# A minibinder against Mini-ribonuclease 3

The target, Mini-ribonuclease 3 from Clostridia: MKTPEKGQDGELKLLERFEGERVNQMSPVLLAYVGDAVYELYVRTQLLAKGNRPVGEVHRDAVSLVRASTQARLLKEISPQLSEEEKDVIRRARNNKRLTPPRNVDISDYRLSTGLEALFGYLYLKGEEEKLNKYMSLVLSEFEKLEVPAI

The starting binder, 75 residues long: NEDNEEEREFYEFERAGLKALLARTYRRLDDLEADEDADEEVIEVLRRIIDAMENFIDALTAIIRALEDADDDDQ

Modelled complex:
Amino acid sequence: MKTPEKGQDGELKLLERFEGERVNQMSPVLLAYVGDAVYELYVRTQLLAKGNRPVGEVHRDAVSLVRASTQARLLKEISPQLSEEEKDVIRRARNNKRLTPPRNVDISDYRLSTGLEALFGYLYLKGEEEKLNKYMSLVLSEFEKLEVPAI
Amino acid sequence: NEDNEEEREFYEFERAGLKALLARTYRRLDDLEADEDADEEVIEVLRRIIDAMENFIDALTAIIRALEDADDDDQ
Repeated sequence: MKTPEKGQDGELKLLERFEGERVNQMSPVLLAYVGDAVYELYVRTQLLAKGNRPVGEVHRDAVSLVRASTQARLLKEISPQLSEEEKDVIRRARNNKRLTPPRNVDISDYRLSTGLEALFGYLYLKGEEEKLNKYMSLVLSEFEKLEVPAI
Repeated sequence: NEDNEEEREFYEFERAGLKALLARTYRRLDDLEADEDADEEVIEVLRRIIDAMENFIDALTAIIRALEDADDDDQ
């Protein structure tokens, strides 16, 4: 029996018609809309793959991983691993002056979380499956450090 | 039993999360479709992502049903 996540990444890559130059010119807000969906879908797929955890803990992790404050911290931790092109995407999304945070969300956290989402939207639209998997694994690894003290 | 119930609850939590994401993504799609200047290719990307979420939700639903059937067969 195959797990549910195996077919999803393949189906998402069916949009092979997006060229790199086209994606580089897209609005960072639009990239973040795509990335919001892609990021959370990847998070939930990876949490399914890790089984053998109490369901309440997995649920709490899923909610935390998509929270703006957590995303902002995770972006700071993974930034050294990113290429200059990827950092530029994040910077354009963060610097969008029209960003209005939801109620009870810090503006600095919201801008960073939008940058993280724009990064994932950018990579998805370019078909960078290996980078998507790499950066999601890095995000999850850094998240574990935030939730479980080193022993 | 408890193992099947805990596993089923796990998949139900994941499905509920994906349903919430799906609803949020539909709202964003509606906003973009009402915008005269919206990029039609981004709209199509969101529609394809929605299709992927629905397929994932369907797969989780099938797993949940299989776990329910296994409990019934153990009676």

The binder lays two helices, joined by a loop, along a mostly helical face of the target. Helix 1 runs past target V55, H59 and R44, then the acidic pair E40 and D36, and on to Y33. The loop sits by target R22. Helix 2 returns over a largely nonpolar strip that includes target F18, V34, Y124, L41 and L48.

All structures and outcomes here come from a prediction model, not from measurement, and real binding may differ. Mutations are always in the binder, and each mutant is compared with the parent sequence, the best design up to that point.

## The two ends of the interface

E9->K/F13->R/E14->V/E41->K is far inferior to the starting sequence by the score. The model cannot place this mutant reliably, so only the old contacts offer clues. Binder E9 has no steady partner, F13 rests on target H59, and E14 and E41 form salt bridges with target R44 and R22. Adding positive charge near basic residues is a plausible cause, though the mutations cannot be separated.

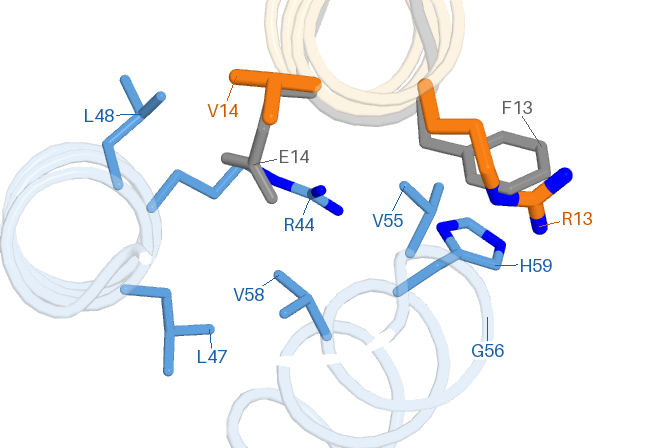
F13->R/E14->V near target R44, L48, V55 and H59, with old side chains in gray, new ones in orange and target residues in blue. Only one of the repeated predictions is pictured each time, with dashes for its possible hydrogen bonds; the text follows the consensus of the predictions, so the two can differ.

D3->E/E41->A/F56->M/I63->M is about level with the parent sequence, which stays in place. Binder positions 3 and 63 make no steady contact before or after. A41 gives up the bridge to target R22 but still touches F18, while M56 trades target L41 and L48 for T45. Either these changes matter little or they offset each other.

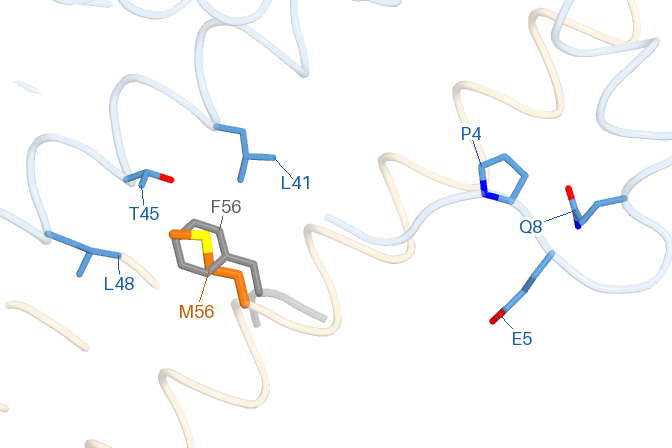
F56->M beside target L41, T45 and L48.

L60->N is inferior by the score. In helix 2, L60 lies against target L48, and with asparagine the binder's position becomes uncertain. A polar amide is a poor partner for leucine and is less favorable in a helix, and either could contribute.

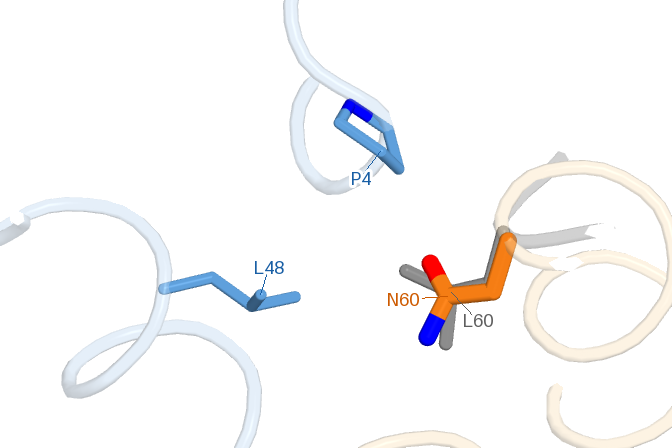
L60->N near target P4 and L48, with the mutant laid onto the earlier design's pose.

## The middle of helix 1 and the turn into helix 2

L21->A is superior by the score and becomes the parent sequence. The leucine, midway along helix 1, touches target A37 and E40, whereas alanine reaches only E40. Elsewhere, binder V45 gains target Y124 and binder F56 gains target R44, while binder E14 keeps its bridge to R44 but packs less against it. The smaller side chain may let both helices settle more comfortably.

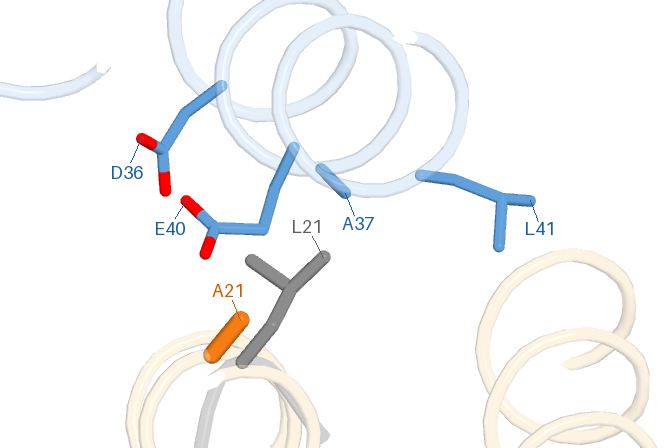
L21->A facing target D36, A37, E40 and L41.

The score rates V42->T inferior. Near the start of helix 2, both side chains touch target L30, but threonine puts a hydroxyl where valine has a methyl, probably a poor exchange on a nonpolar surface. Binder V45 also loses target E16 and Y124, and new contacts from binder L18 to target L41 and binder I49 to target V34 apparently do not compensate.

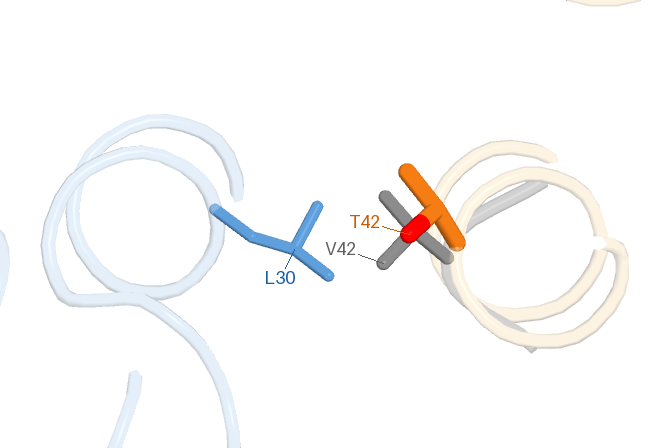
V42->T beside target L30, with the old binder laid onto the new pose.

D39->N/F56->M also comes out inferior. In the loop, D39 pairs with target R22, but neutral asparagine only brushes target M26 and L30, and binder E41 stops packing against R22. F56 spreads over target L41, R44, T45 and L48, of which methionine keeps just L48. Both the lost charge pair and the reduced coverage could matter.

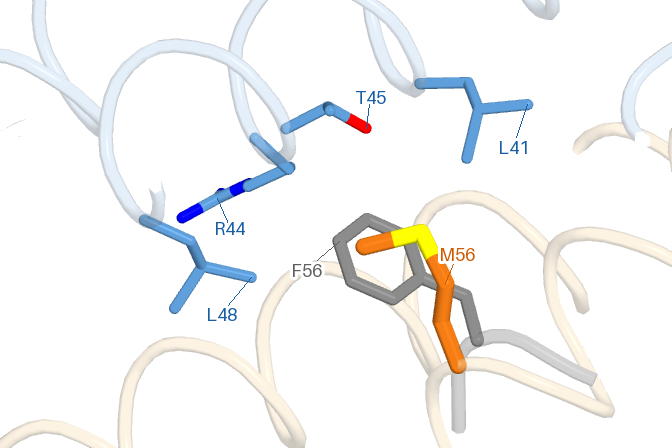
F56->M near target L41, R44, T45 and L48.

## Around target R44

With E6->K/E14->K/L18->I/F56->V, the mutant is far inferior by the score, and no dependable complex emerges. In the parent sequence, E6 touches target V55, while E14, L18 and F56 all meet target R44. Lysine at 14 would face a like charge, and valine could hardly cover the patch that F56 does. The blame cannot be assigned to one mutation.

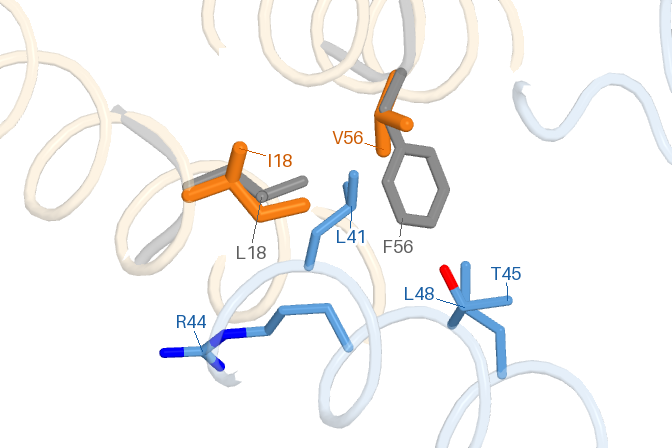
F56->V/L18->I near target L41, R44, T45 and L48, with the mutant laid onto the earlier design's pose.

E7->L/L18->E is likewise far inferior, and its placement is unresolved. Binder E7 only grazes target V55, whereas L18 leans on target R44. A glutamate might seem a natural partner for arginine, but target E40 and L41 are also close. Burying a charge beside an acid and a leucine is a likely cost, although E7->L may contribute.

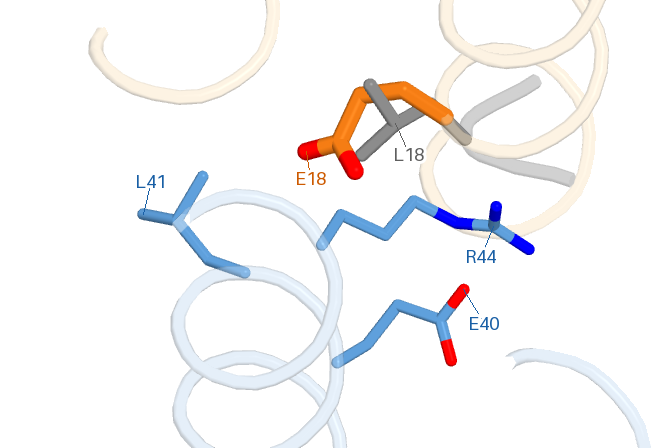
L18->E among target E40, L41 and R44.

## Polar contacts along helix 1

F13->S/R28->H is superior by the score, and both mutations are carried forward. Serine keeps the contact that phenylalanine makes with target H59 and adds a hydrogen bond. H28 stays against target Y33 but gives up the arginine's salt bridge to D36. Binder R24 now packs against target D36 and binder D31 hydrogen-bonds to target Y33, while binder E41 packs less against target R22. The new hydrogen bonds may explain the gain, but neither mutation is tested alone.

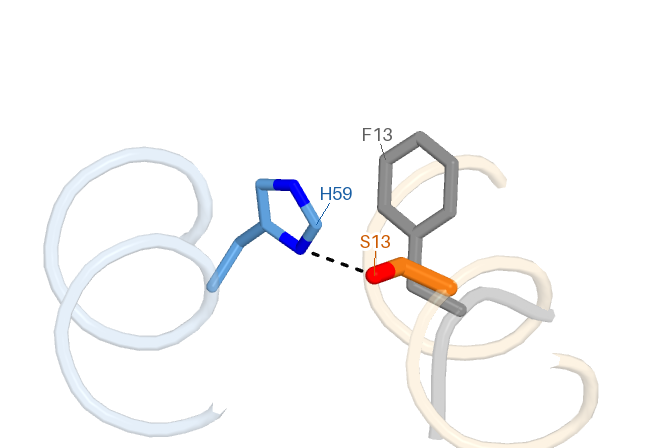
F13->S beside target H59.

By the score, R24->I is inferior to this new parent sequence. R24 forms salt bridges with both target D36 and E40, while isoleucine hardly reaches D36. This acidic patch appears to want a long, positively charged partner.

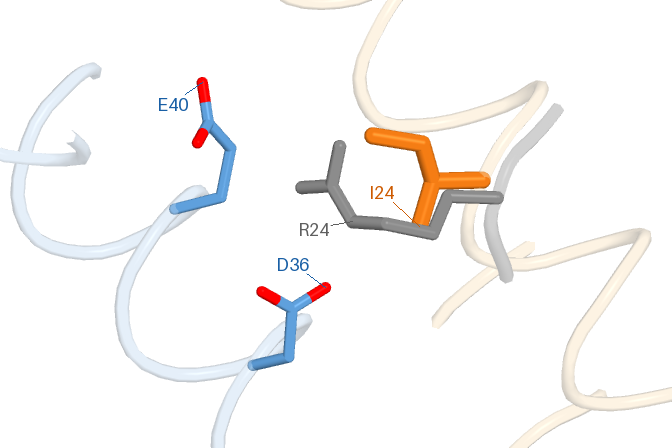
R24->I facing target D36 and E40.

R24->A/R48->F proves far inferior, with no arrangement the model trusts. It removes the same bridges to target D36 and E40, along with the one from binder R48, in helix 2, to target E16. The larger drop suggests that R48 matters too, though alanine and isoleucine need not cost the same at position 24.

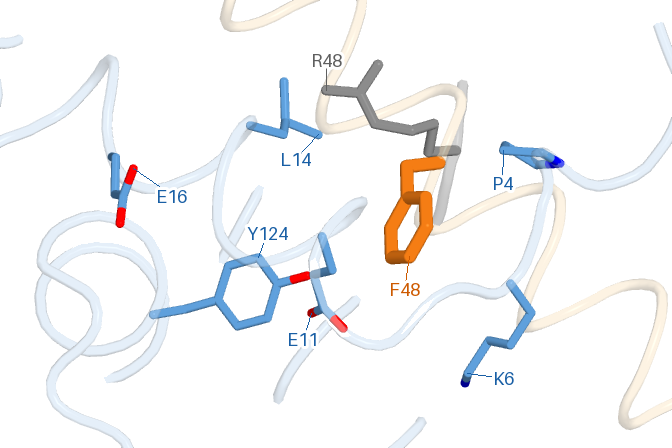
R48->F near target E11, L14, E16 and Y124.

## The nonpolar strip under helix 2

I49->L is superior by the score and enters the parent sequence. Isoleucine sits against target A37 and Y124, and leucine keeps both while also reaching V38. The two have the same size, but leucine branches farther from the backbone, which probably suits this hollow and is also more favorable in a helix.

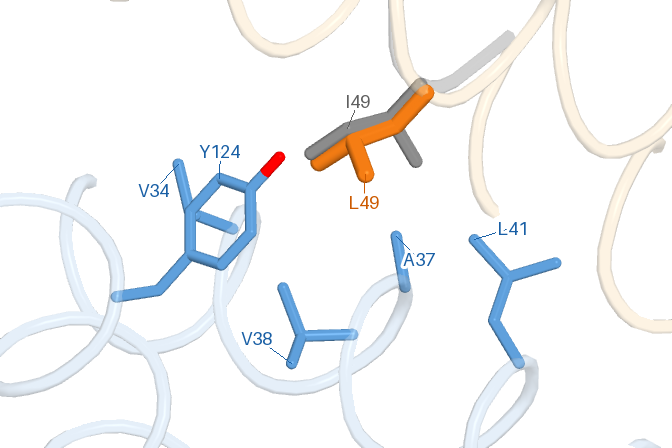
I49->L among target V34, A37, V38, L41 and Y124.

The score puts F10->T/E14->K/R48->F/L49->Y far below the parent sequence, and the model finds no convincing fit. Binder F10 had covered target L48 and V58, E14 and R48 had paired with target R44 and E16, and L49 had filled the hollow by target A37, V38 and Y124. Lost packing, charge repulsion and crowding are all possible causes.

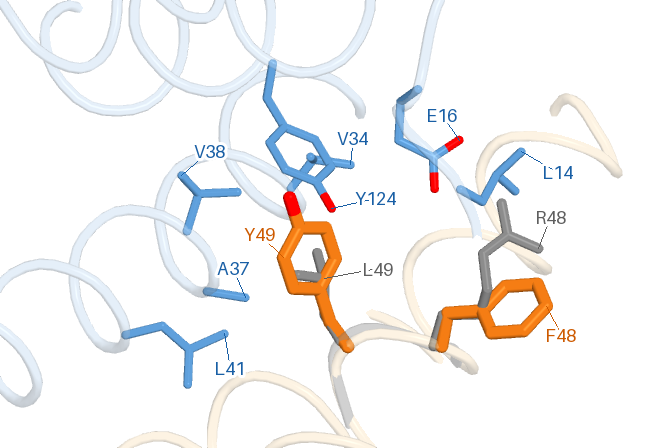
L49->Y/R48->F near target E16, A37, V38 and Y124, with the mutant laid onto the earlier design's pose.

E14->R/A21->L/V45->E/M53->F is far inferior as well, and its pose is unreliable. Arginine replaces the acidic partner of target R44, and leucine restores the bulk near target E40. Glutamate brings a charge to where V45 nestles among target E16, F18, Y124 and L125, while phenylalanine replaces a flexible methionine against target A37 and L41. Any of these could be harmful.

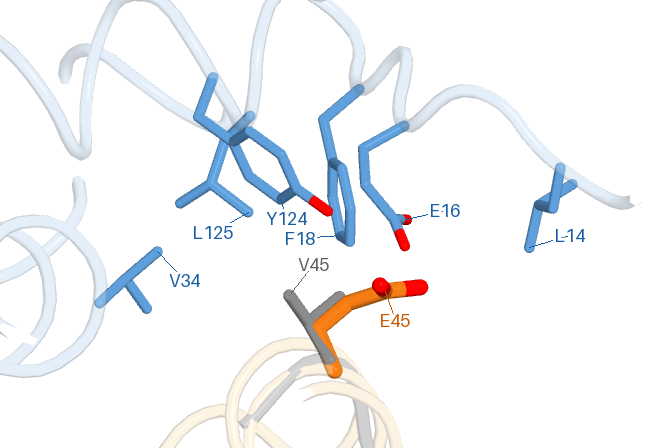
V45->E near target E16, F18, Y124 and L125, with the mutant laid onto the earlier design's pose.

V42->I leaves the score about unchanged and is not kept. Valine here touches target F18, M26, L30 and L125. Isoleucine retains all but F18, and binder R24 packs less against target D36. The site seems to accept a slightly larger nonpolar side chain.

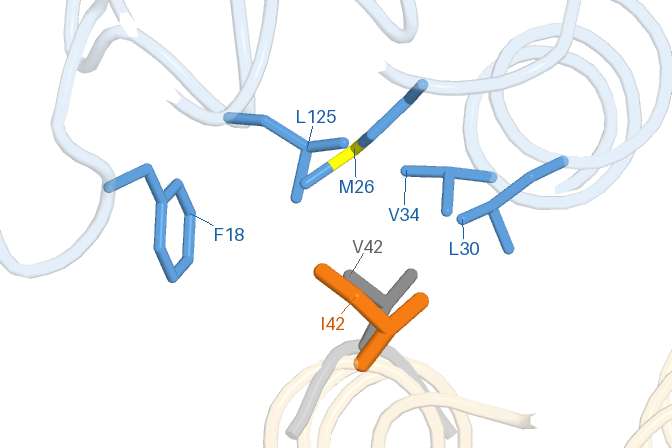
V42->I among target F18, M26, L30, V34 and L125.

## Positions 14 and 49 and their surroundings

E14->L is also on a par with the parent sequence, which remains as it is. Glutamate bridges to target R44 and touches L47, whereas leucine lies against L47 and L48. Binder D31 loses its packing against target Y33. Nonpolar contact appears to make up for the salt bridge, so the acid is not essential.

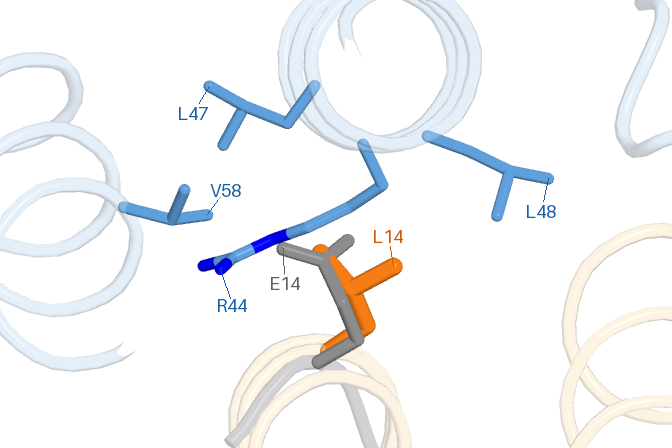
E14->L near target R44, L47, L48 and V58.

E14->W is inferior by the score. Tryptophan gives up the bridge and spreads over target R44, L47, L48, V58, H59 and A62. However, binder S13 loses its hydrogen bond to target H59, binder Y11 leaves target L48, and binder R24 packs less against target D36. The large ring may push helix 1 out of place, so more contact at one position need not help the whole.

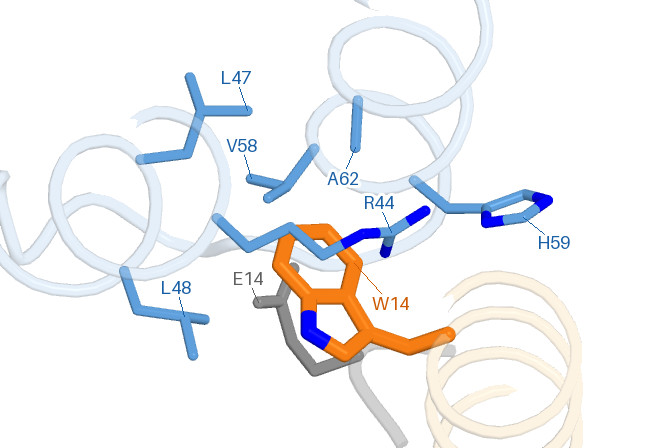
E14->W among target R44, L47, L48, V58, H59 and A62.

For L49->W, the result is far inferior by the score. Leucine fits against target A37, V38 and Y124, but with tryptophan the model no longer docks the binder with confidence. The hollow is probably too small for a large aromatic ring, which is consistent with the earlier mutant carrying tyrosine here.

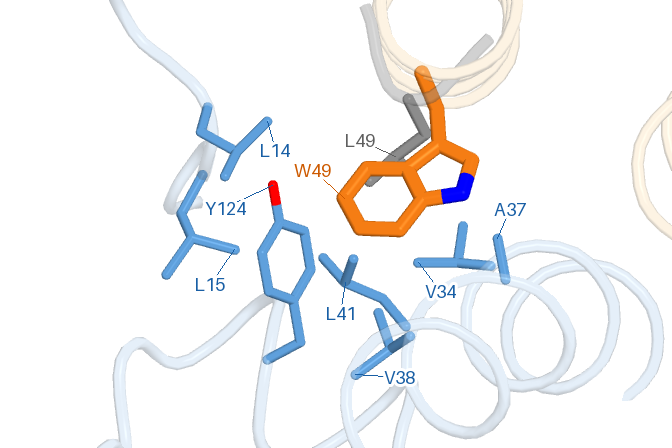
L49->W near target V34, A37, V38, L41 and Y124.

E14->L/L18->M/V42->I/D71->E is superior by the score and becomes the parent sequence. L14 exchanges the salt bridge for packing against target R44, L47 and L48. M18 keeps the leucine's contact with R44 and extends to target L41, which binder A52 now touches too. I42 meets target F18, M26, L30 and L125, as valine does, and position 71 stays off the interface. Since E14->L and V42->I each make little difference alone, M18 is a reasonable suspect, but the gain may need the combination.

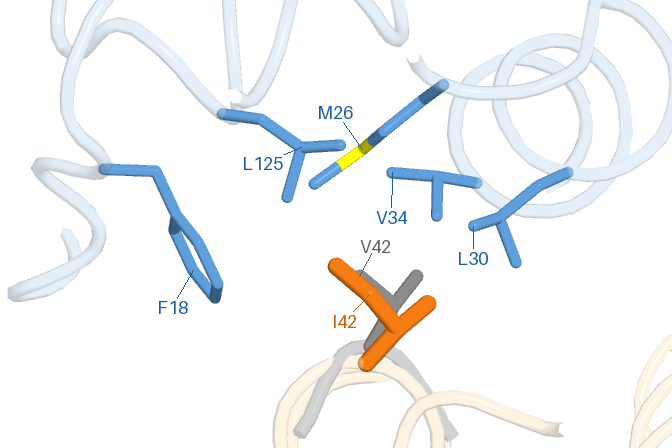
V42->I beside target F18, M26, L30, V34 and L125.

## The whole interface

The best design overall carries F13->S/E14->L/L18->M/L21->A/R28->H/V42->I/I49->L/D71->E. It is far superior to the starting sequence by the score, and its interface is predicted with confidence.

Its sequence: NEDNEEEREFYESLRAGMKAALARTYRHLDDLEADEDADEEIIEVLRRLIDAMENFIDALTAIIRALEDAEDDDQ

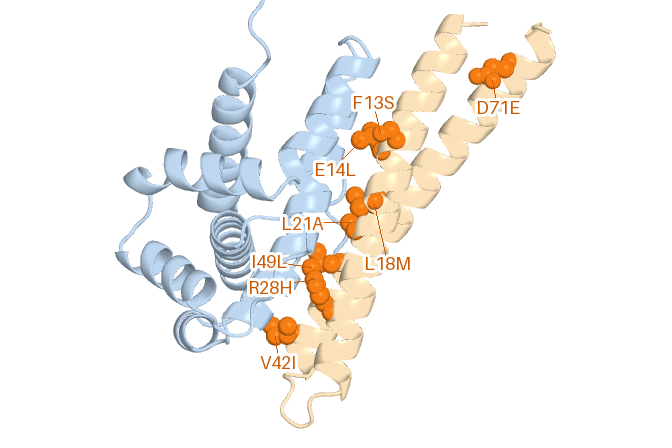
The final complex, with the target in pale blue, the binder in pale orange and side chains that differ from the start as orange spheres.

The predictions favor a nonpolar face of moderate-sized side chains on helix 2. That means valine or isoleucine at binder position 42 by target L30, valine at 45 by target F18 and Y124, and leucine at 49 by target A37 and V38. The best design also keeps M53 against target L41, and retains F56 and L60 near target L48.

On helix 1, they favor a small residue at 21 and an arginine at 24 for target D36 and E40. Leucine at 14 and methionine at 18 suit the surface around target R44, although glutamate also serves at 14. Serine at 13 and histidine at 28, facing target H59 and Y33, are supported only as a pair. The bridges from binder D39 to target R22 and from binder R48 to target E16 seem worth keeping, though neither is tested alone.

The predictions argue against tryptophan at 14 or 49, polar replacements at 42 or 60, and loss of the arginine at 24. With less certainty, since these appear only in combinations, they also disfavor a positive charge at 14 and an acid at 18 or 45.